A binder for the bacterial DUF4286 family protein faces a mixed chemical problem. The site combines greasy side chains, charged groups and exposed backbone across a helix, strands and loops, and every polar group that the binder covers must trade water for a new environment.

Target sequence: MIRYEILLPLFYNDGRRIKEEKLTETDHELVAQFGATSTDAIIVKGHWIYQSTLYEDKLVRVRIDTEDTPSNLEFIRNYKEILKERFQQLDIWITAQQIEVI

The starting design is an 84-residue minibinder: NNNESNFLGRLLQIFKLLAHVKDEKDREAAIDFVYDLIREDVEAWAYVDKDGEIKFRLEHDGVTRIYSLAEFVALGKERAAAKQ

Backbone model:
Amino acid sequence: MIRYEILLPLFYNDGRRIKEEKLTETDHELVAQFGATSTDAIIVKGHWIYQSTLYEDKLVRVRIDTEDTPSNLEFIRNYKEILKERFQQLDIWITAQQIEVI
Amino acid sequence: NNNESNFLGRLLQIFKLLAHVKDEKDREAAIDFVYDLIREDVEAWAYVDKDGEIKFRLEHDGVTRIYSLAEFVALGKERAAAKQ
Repeated sequence: MIRYEILLPLFYNDGRRIKEEKLTETDHELVAQFGATSTDAIIVKGHWIYQSTLYEDKLVRVRIDTEDTPSNLEFIRNYKEILKERFQQLDIWITAQQIEVI
Repeated sequence: NNNESNFLGRLLQIFKLLAHVKDEKDREAAIDFVYDLIREDVEAWAYVDKDGEIKFRLEHDGVTRIYSLAEFVALGKERAAAKQ
């Protein structure tokens, strides 16, 4: 099996909230494609020369555990581009890790 | 796929129950308030209690507060007014 983890922002870079419909749409699409997701909120702390903050980026981590197939990987790669546009990001952080479910 | 250990599922349940707010301005103020709570590290849940009433549980620094739908919307409207 493979674990995909997607980091989604809750706020645009200028601090405006990302509309809740974009989160709902994303959740529904991923559940429809993979059957279920697991999510949590995380704080990502960057290295800033001129700022000190513990809470600069609040992100949603979406976890997808699925079969390690070329079709699933192709979906995730195409979906990354959809998310970049939807969330107005130059990049969306997605990781893939092989896992064994016992 | 939802509820206590799933942050997005919890958040989407809040939005689902806020859809019961008929006035669009009131609904938007309540939604903005949810995002304010996230920024402030206040945990929030929305649920329907045993009597069928919509409730919001807010938890911060070990202190729990429970609000009705009308009370939660009033807090959101207060917050929105203070930002102007």

All structures and binding effects described here come from computation, and none has been measured. Every substitution is in the binder, and each candidate is built on and compared with the baseline, the best design so far.

What happens when the starting design receives F7W and Y35H? The pair is predicted to diminish binding greatly and is dropped. Binder Phe7 lies against target Asp40, Ala41 and Val60, while binder Tyr35 meets target Phe11 and Arg17 and hydrogen-bonds to nearby backbone. The candidate has no reliable bound structure, so the reasons are conjecture: tryptophan may be too bulky, or histidine too short and polar.

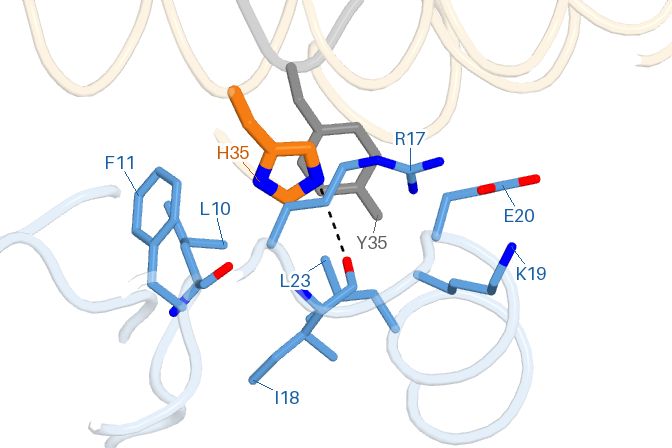
Y35H is shown with the old side chain in gray, the new one in orange and target residues, including Phe11, Arg17 and Ile18, in blue. These views use one predicted model apiece and draw its polar contacts as dashes; some don't hold up in repeat predictions, and the text doesn't count them.

How do L8H and I38D fare? They are computed to be highly unfavorable, and the baseline stays. Binder Leu8 rests on target Asp27 and Thr39, and binder Ile38 on target Leu10 and Lys58. The new complex cannot be modelled with confidence, but both substitutions put polar groups where hydrocarbon made contact, which probably carries a desolvation cost.

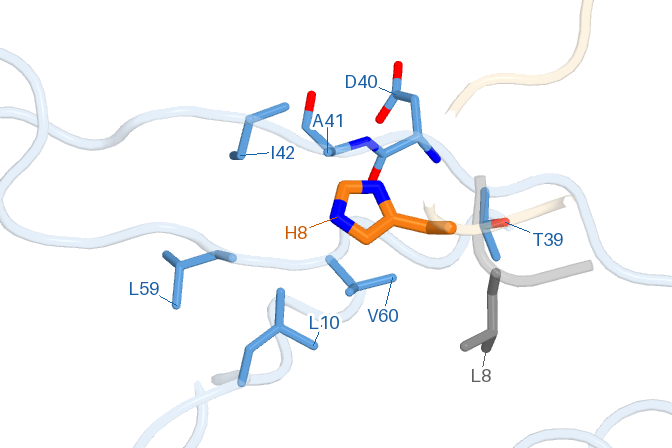
L8H is overlaid on the baseline pose near target Thr39, Asp40 and Val60.

What do N6S and I31L do together? Predicted binding is about the same, and neither is kept. Binder Ser6 lacks the hydrogen bonds that asparagine makes to target Thr37 and Thr39, and neighboring binder Phe7 loses its own bonds to that Thr39. Binder Leu31 touches target Glu20 but, unlike isoleucine, misses Arg17. The contacts do not explain why these losses cost so little.

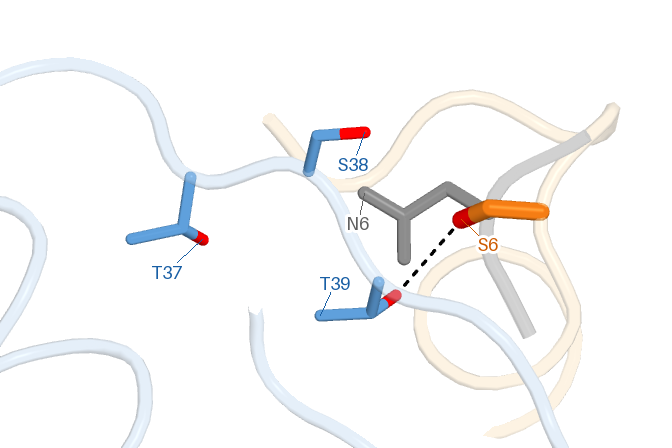
N6S appears beside target Thr37, Ser38 and Thr39.

What follows from D41N with A70E? The predicted effect is roughly neutral, leaving the baseline in place. Binder Asp41 forms a salt bridge with target Lys58, and asparagine replaces it with a hydrogen bond, which suggests that the charge is dispensable. Binder position 70, in the third helix, makes no lasting contact either way.

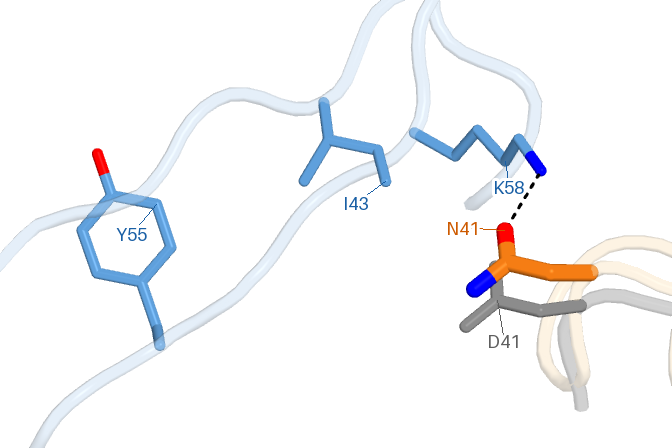
D41N is drawn with target Ile43, Tyr55 and Lys58.

How does the design respond to F15K and D41H? The modelled interaction gets much weaker, so both are discarded. Binder Phe15, in the first helix, lies against target Glu20. Lysine might seem a natural partner for that acid, yet no dependable binding arrangement emerges. Losing the ring may be costly, although the histidine, which replaces the partner of target Lys58, could contribute.

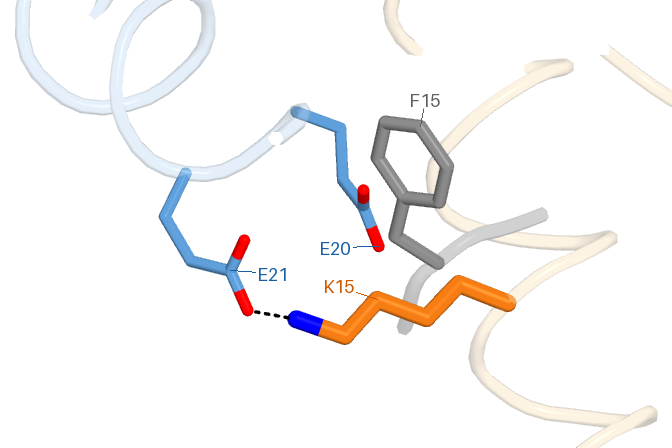
F15K is shown near target Glu20 and Glu21.

What is the effect of I31L with Y35F? The pair is predicted to boost binding and becomes the baseline. Binder Leu31 keeps the contacts with target Arg17 and Glu20. Binder Phe35 gives up tyrosine's hydrogen bonds to the backbone of target Ile18 and Glu20, but adds target Leu10 and Leu23 to its partners Phe11 and Arg17. Binder Phe15 now reaches that Leu23 too. A more continuous hydrophobic cluster is a plausible cause, though neither substitution is tested alone.

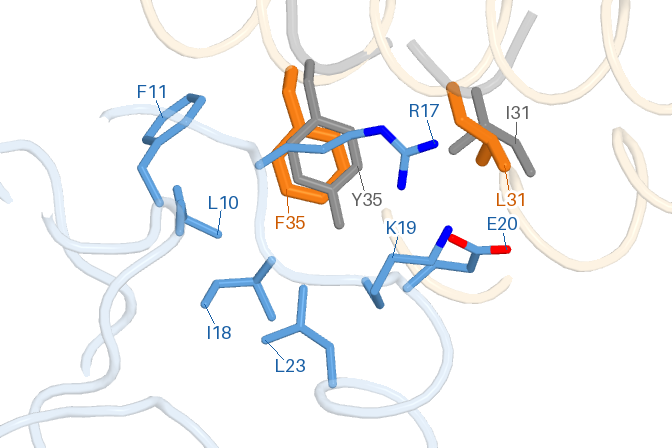
Y35F and I31L appear among target Leu10, Phe11, Arg17, Glu20 and Leu23.

Where do I38D and R39N lead? They give a large predicted loss and are left behind. In the second helix, binder Ile38 lies along target Lys58 and binder Arg39 against target Phe11. The candidate's placement is uncertain, but short polar side chains probably cannot replace the carbon surface of either residue, even with a lysine nearby to attract aspartate.

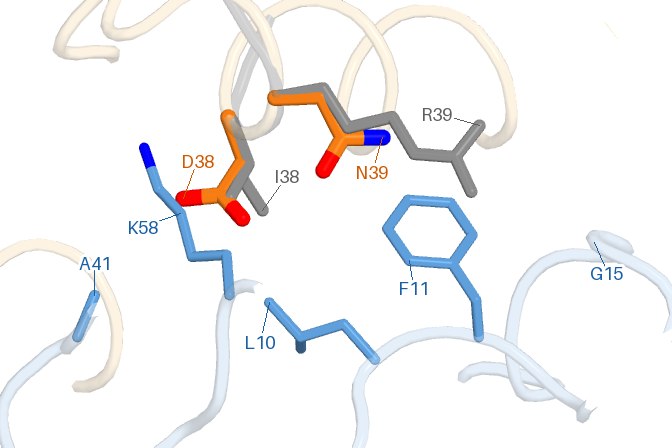
I38D and R39N are overlaid on the baseline pose near target Leu10, Phe11 and Lys58.

What about N6I and F15R? The predicted effect is strongly negative, and the baseline holds. An isoleucine side chain cannot reproduce the hydrogen bonds from binder Asn6 to target Thr37 and Thr39. Arginine at binder position 15 replaces a ring that covers target Glu20 and Leu23. Either could be responsible, and there is no trustworthy structure to consult.

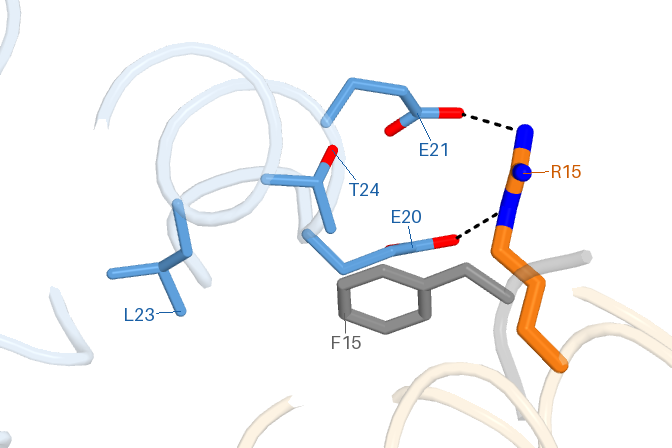
F15R is drawn with target Glu20, Glu21, Leu23 and Thr24.

How does a candidate with F7T and L11F compare? It is computed to be unfavorable and is set aside. Binder Phe11 reaches target Ile43 and Val60, where leucine hardly met the target, but binder Thr7 only grazes target Ala41. The binder shifts, and its positions 6 to 8 lose their hydrogen bonds to target Thr39. New contacts, including a salt bridge from binder Asp41 to target Lys45, apparently fail to compensate.

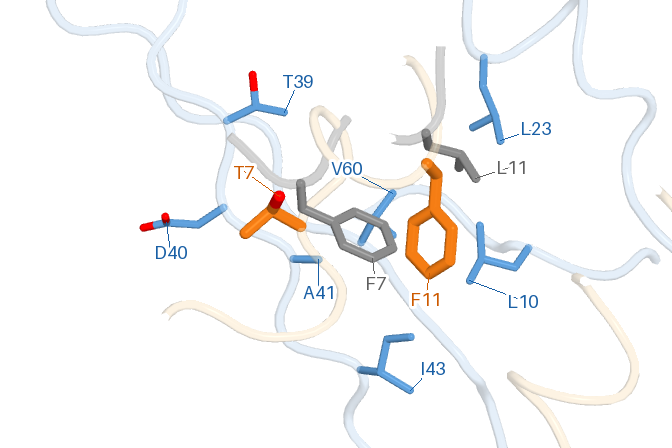
F7T and L11F are shown with target Thr39, Ala41, Ile43 and Val60.

What comes of N1M with F15N? The modelled interaction gets far weaker, and neither is retained. Binder Met1 loses a contact with target Ala36. Binder Asn15 still touches target Glu20 but no longer Leu23, and the binder moves, parting its Leu12 from target Asp27. This fits a need for a large apolar group at position 15, without proving it.

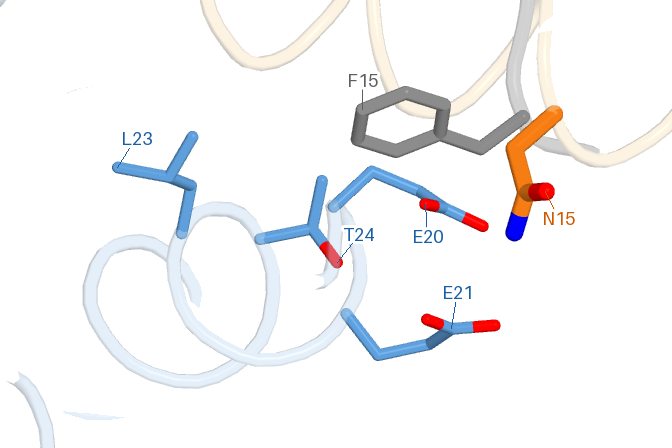
F15N appears near target Glu20, Leu23 and Thr24.

How do F35W and D41Q affect the design? They are predicted to diminish binding, so the baseline stands. Binder Trp35 retains target Phe11, Arg17 and Leu23 but exchanges packing against Leu10 for a hydrogen bond to its backbone. Binder Gln41 leaves target Lys58 for Ile43, and binder Asn6 loses its bond to target Thr37. The larger ring may fit less well, though glutamine could share the blame.

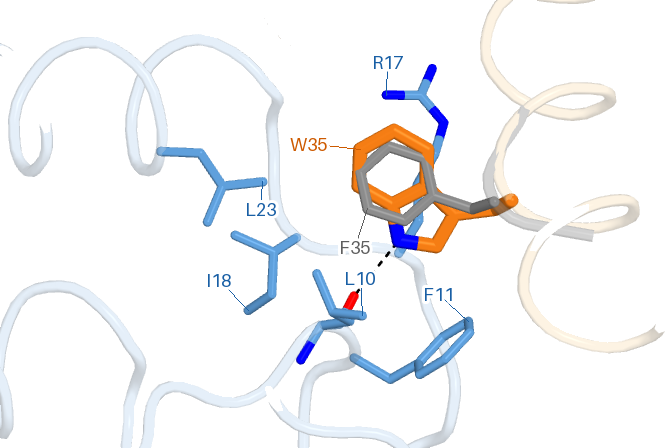
F35W is drawn among target Leu10, Phe11, Arg17 and Leu23.

What results from N6L and D32L? The predicted loss is large, and both are rejected. Leucine can supply neither the hydrogen bonds of binder Asn6 to target Thr37 and Thr39 nor the salt bridge of binder Asp32 to target Arg17. No convincing complex is obtained, but hydrocarbon probably suits at least one of these polar spots poorly.

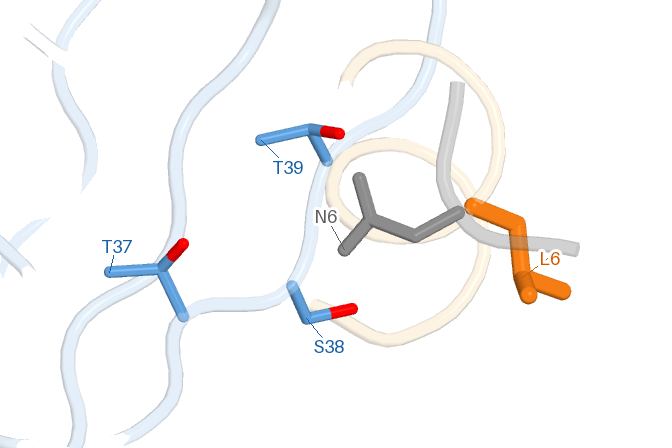
N6L is overlaid on the baseline pose beside target Thr37, Ser38 and Thr39.

What happens with L12V and D41G? The predicted effect is positive, and both pass into the baseline. Binder Val12 meets target Thr24 and Asp27 just as leucine does, while binder Gly41 gives up the salt bridge and only brushes target Lys58. The contacts offer no clear explanation. A smaller side chain may sit more comfortably against the target helix, or glycine may relax the binder's loop.

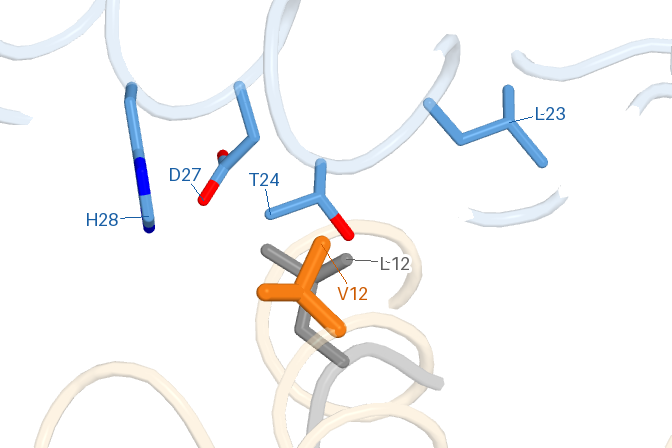
L12V is shown with target Leu23, Thr24, Asp27 and His28.

How does the pairing of I38W and R39I turn out? It is computed to be very unfavorable and goes no further. Binder Trp38 touches target Ala41, abandoning isoleucine's contacts with target Leu10 and Lys58, including a backbone hydrogen bond to the lysine. Binder Ile39 meets target Phe11, Ile43 and Lys58 but lacks arginine's salt bridge to target Asp57. Tryptophan may be too large for the space, although the two effects cannot be separated.

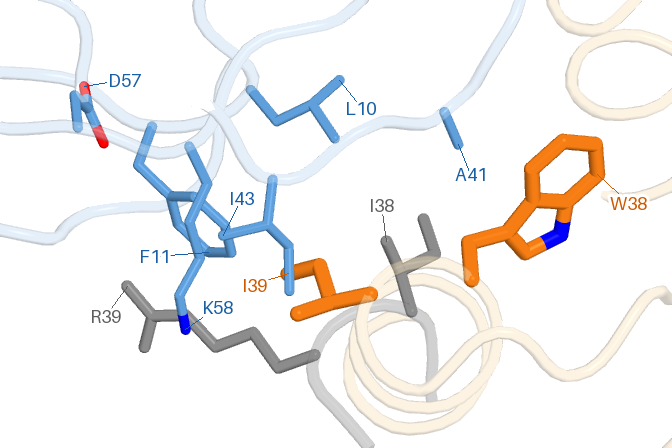
R39I and I38W appear with target Leu10, Phe11, Ala41, Asp57 and Lys58.

What do N6S and L31I bring? The modelled interaction gets weaker, and the baseline is unchanged. Binder Ser6 keeps a hydrogen bond to target Thr39 but no longer nestles against it. Binder Ile31 has the same partners as leucine, target Arg17 and Glu20, and binder Glu28 gains a salt bridge to target Lys19. Since N6S with I31L is about neutral, leucine may fit better at 31 and offset a cost of serine.

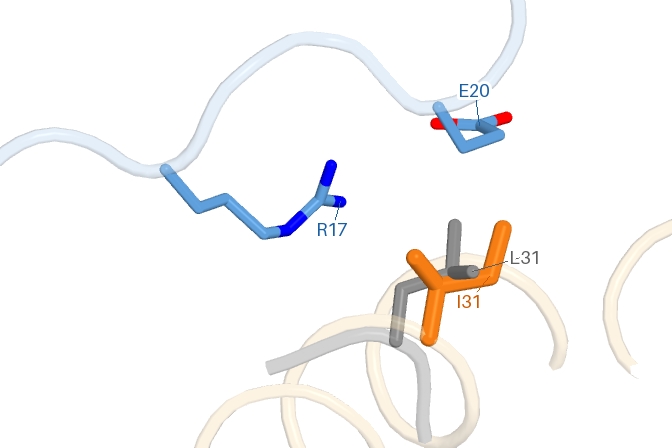
L31I is drawn beside target Arg17 and Glu20.

How does the baseline take V12L and F35Y? Restoring these starting residues is predicted to diminish binding sharply, so neither stays. Binder position 12 keeps the same partners. Binder Tyr35 regains a hydrogen bond to the backbone of target Ile18 but loses target Leu23, and binder Leu31 parts from target Arg17. The hydroxyl may draw the ring away from its apolar seat, though leucine's bulk could also matter.

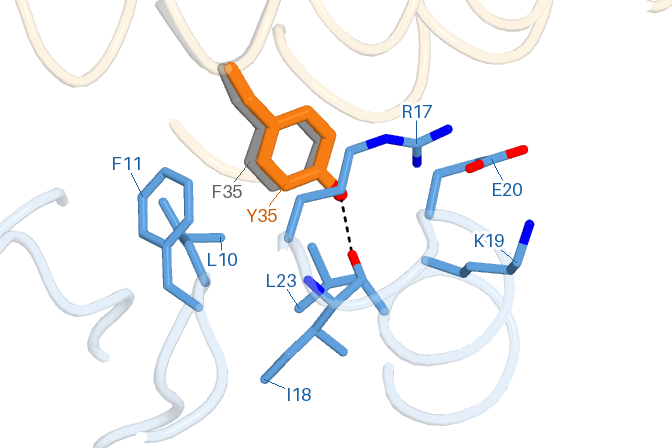
F35Y is shown among target Leu10, Phe11, Arg17, Ile18 and Leu23.

What is the outcome of H20P and G76A? Computed binding is essentially unchanged, and they are not adopted. Neither binder position has a persistent target contact, before or after. Elsewhere, binder Phe7 switches its backbone pairing from target Thr39 to Ala41. Proline often disturbs a helix, but this candidate seems to tolerate it.

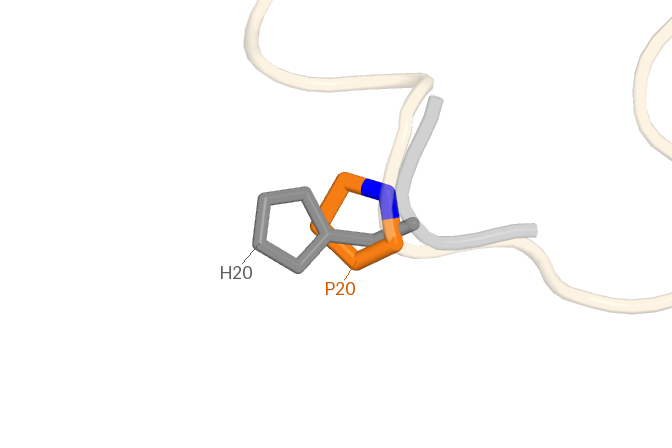
H20P is shown with no target residue near enough to be drawn.

How do R39M and G41N perform? They yield a predicted gain and form the new baseline. Binder Met39 loses the salt bridge to target Asp57 but keeps target Phe11 and adds Lys58, to which binder Asn41 now hydrogen-bonds. Binder Ile38 loses touch with target Leu10. Flexible methionine may cover the lysine's carbon chain while asparagine satisfies its charged tip, but the credit belongs to the pair.

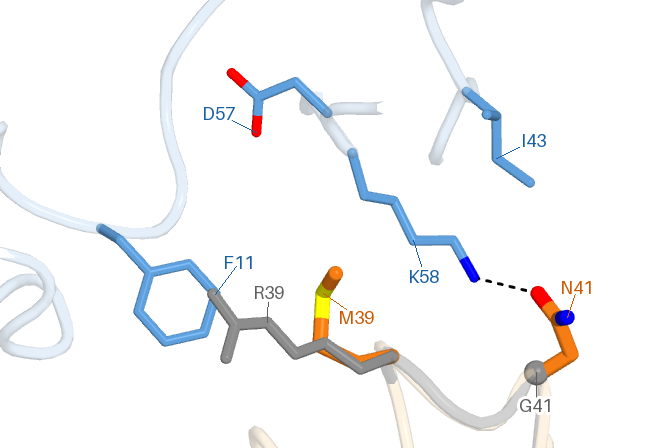
R39M and G41N appear with target Phe11, Ile43, Asp57 and Lys58.

What follows from E28D and I38Q? The predicted effect is severely negative, and the baseline is kept. Binder Glu28 forms a salt bridge with target Arg17 close to the like-charged target Glu20, and the shorter aspartate may reach the arginine poorly. Glutamine makes binder position 38 polar where it rests on target Lys58. With no credible bound structure, both explanations remain tentative.

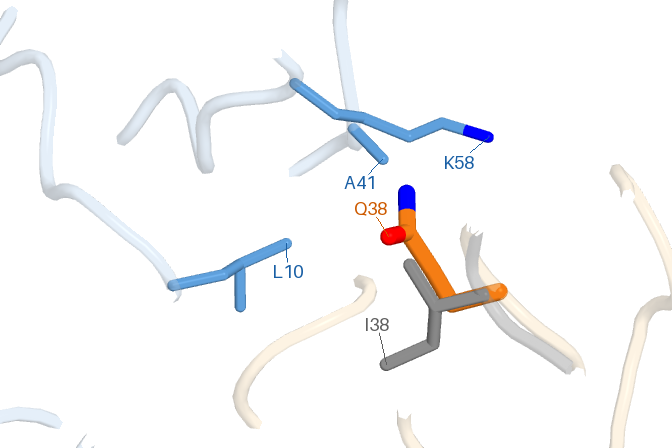
I38Q is overlaid on the baseline pose near target Leu10, Ala41 and Lys58.

The best design overall carries L12V, I31L, Y35F, R39M and D41N, and is predicted to bind far better than the start: NNNESNFLGRLVQIFKLLAHVKDEKDREAALDFVFDLIMENVEAWAYVDKDGEIKFRLEHDGVTRIYSLAEFVALGKERAAAKQ

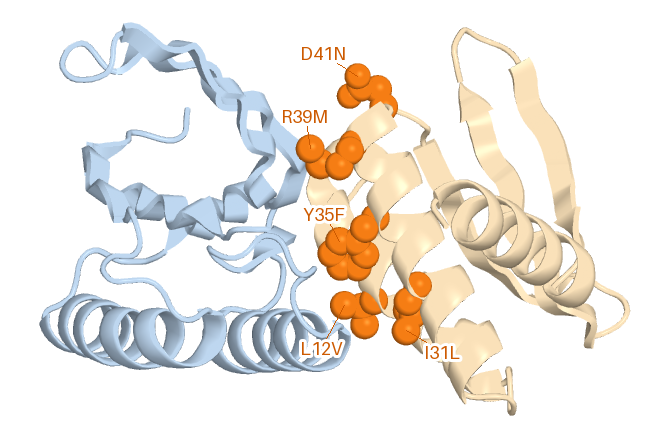
The whole final complex shows the target in pale blue, the binder in pale orange and the side chains that differ from the start as orange spheres.

The predictions favor a binder with a well-fitted apolar center and polar partners around it. In the first helix, binder Ser5, Phe7 and Leu8 use their backbone to hydrogen-bond with target Thr39, while the ring of Phe7 covers target Ala41 and Val60. A compact binder Val12 faces target Thr24 and Asp27, and aromatic binder Phe15 covers target Glu20 and Leu23.

In the second helix, they favor phenylalanine at 35 against target Leu10, Phe11 and Leu23, leucine at 31 against target Arg17 and Glu20, and isoleucine at 38 and methionine at 39 along target Lys58. Acidic binder residues at 28 and 32 pair with target Arg17, whereas loop position 41 needs no charge and does well as asparagine.

Because the substitutions come in pairs, the cautions for individual binder positions are inferences. The predictions argue against polar or charged side chains at 7, 8, 15 and 38, hydrocarbon at 6 and 32, tryptophan at 7, 35 and 38, and a ring with a polar group at 35.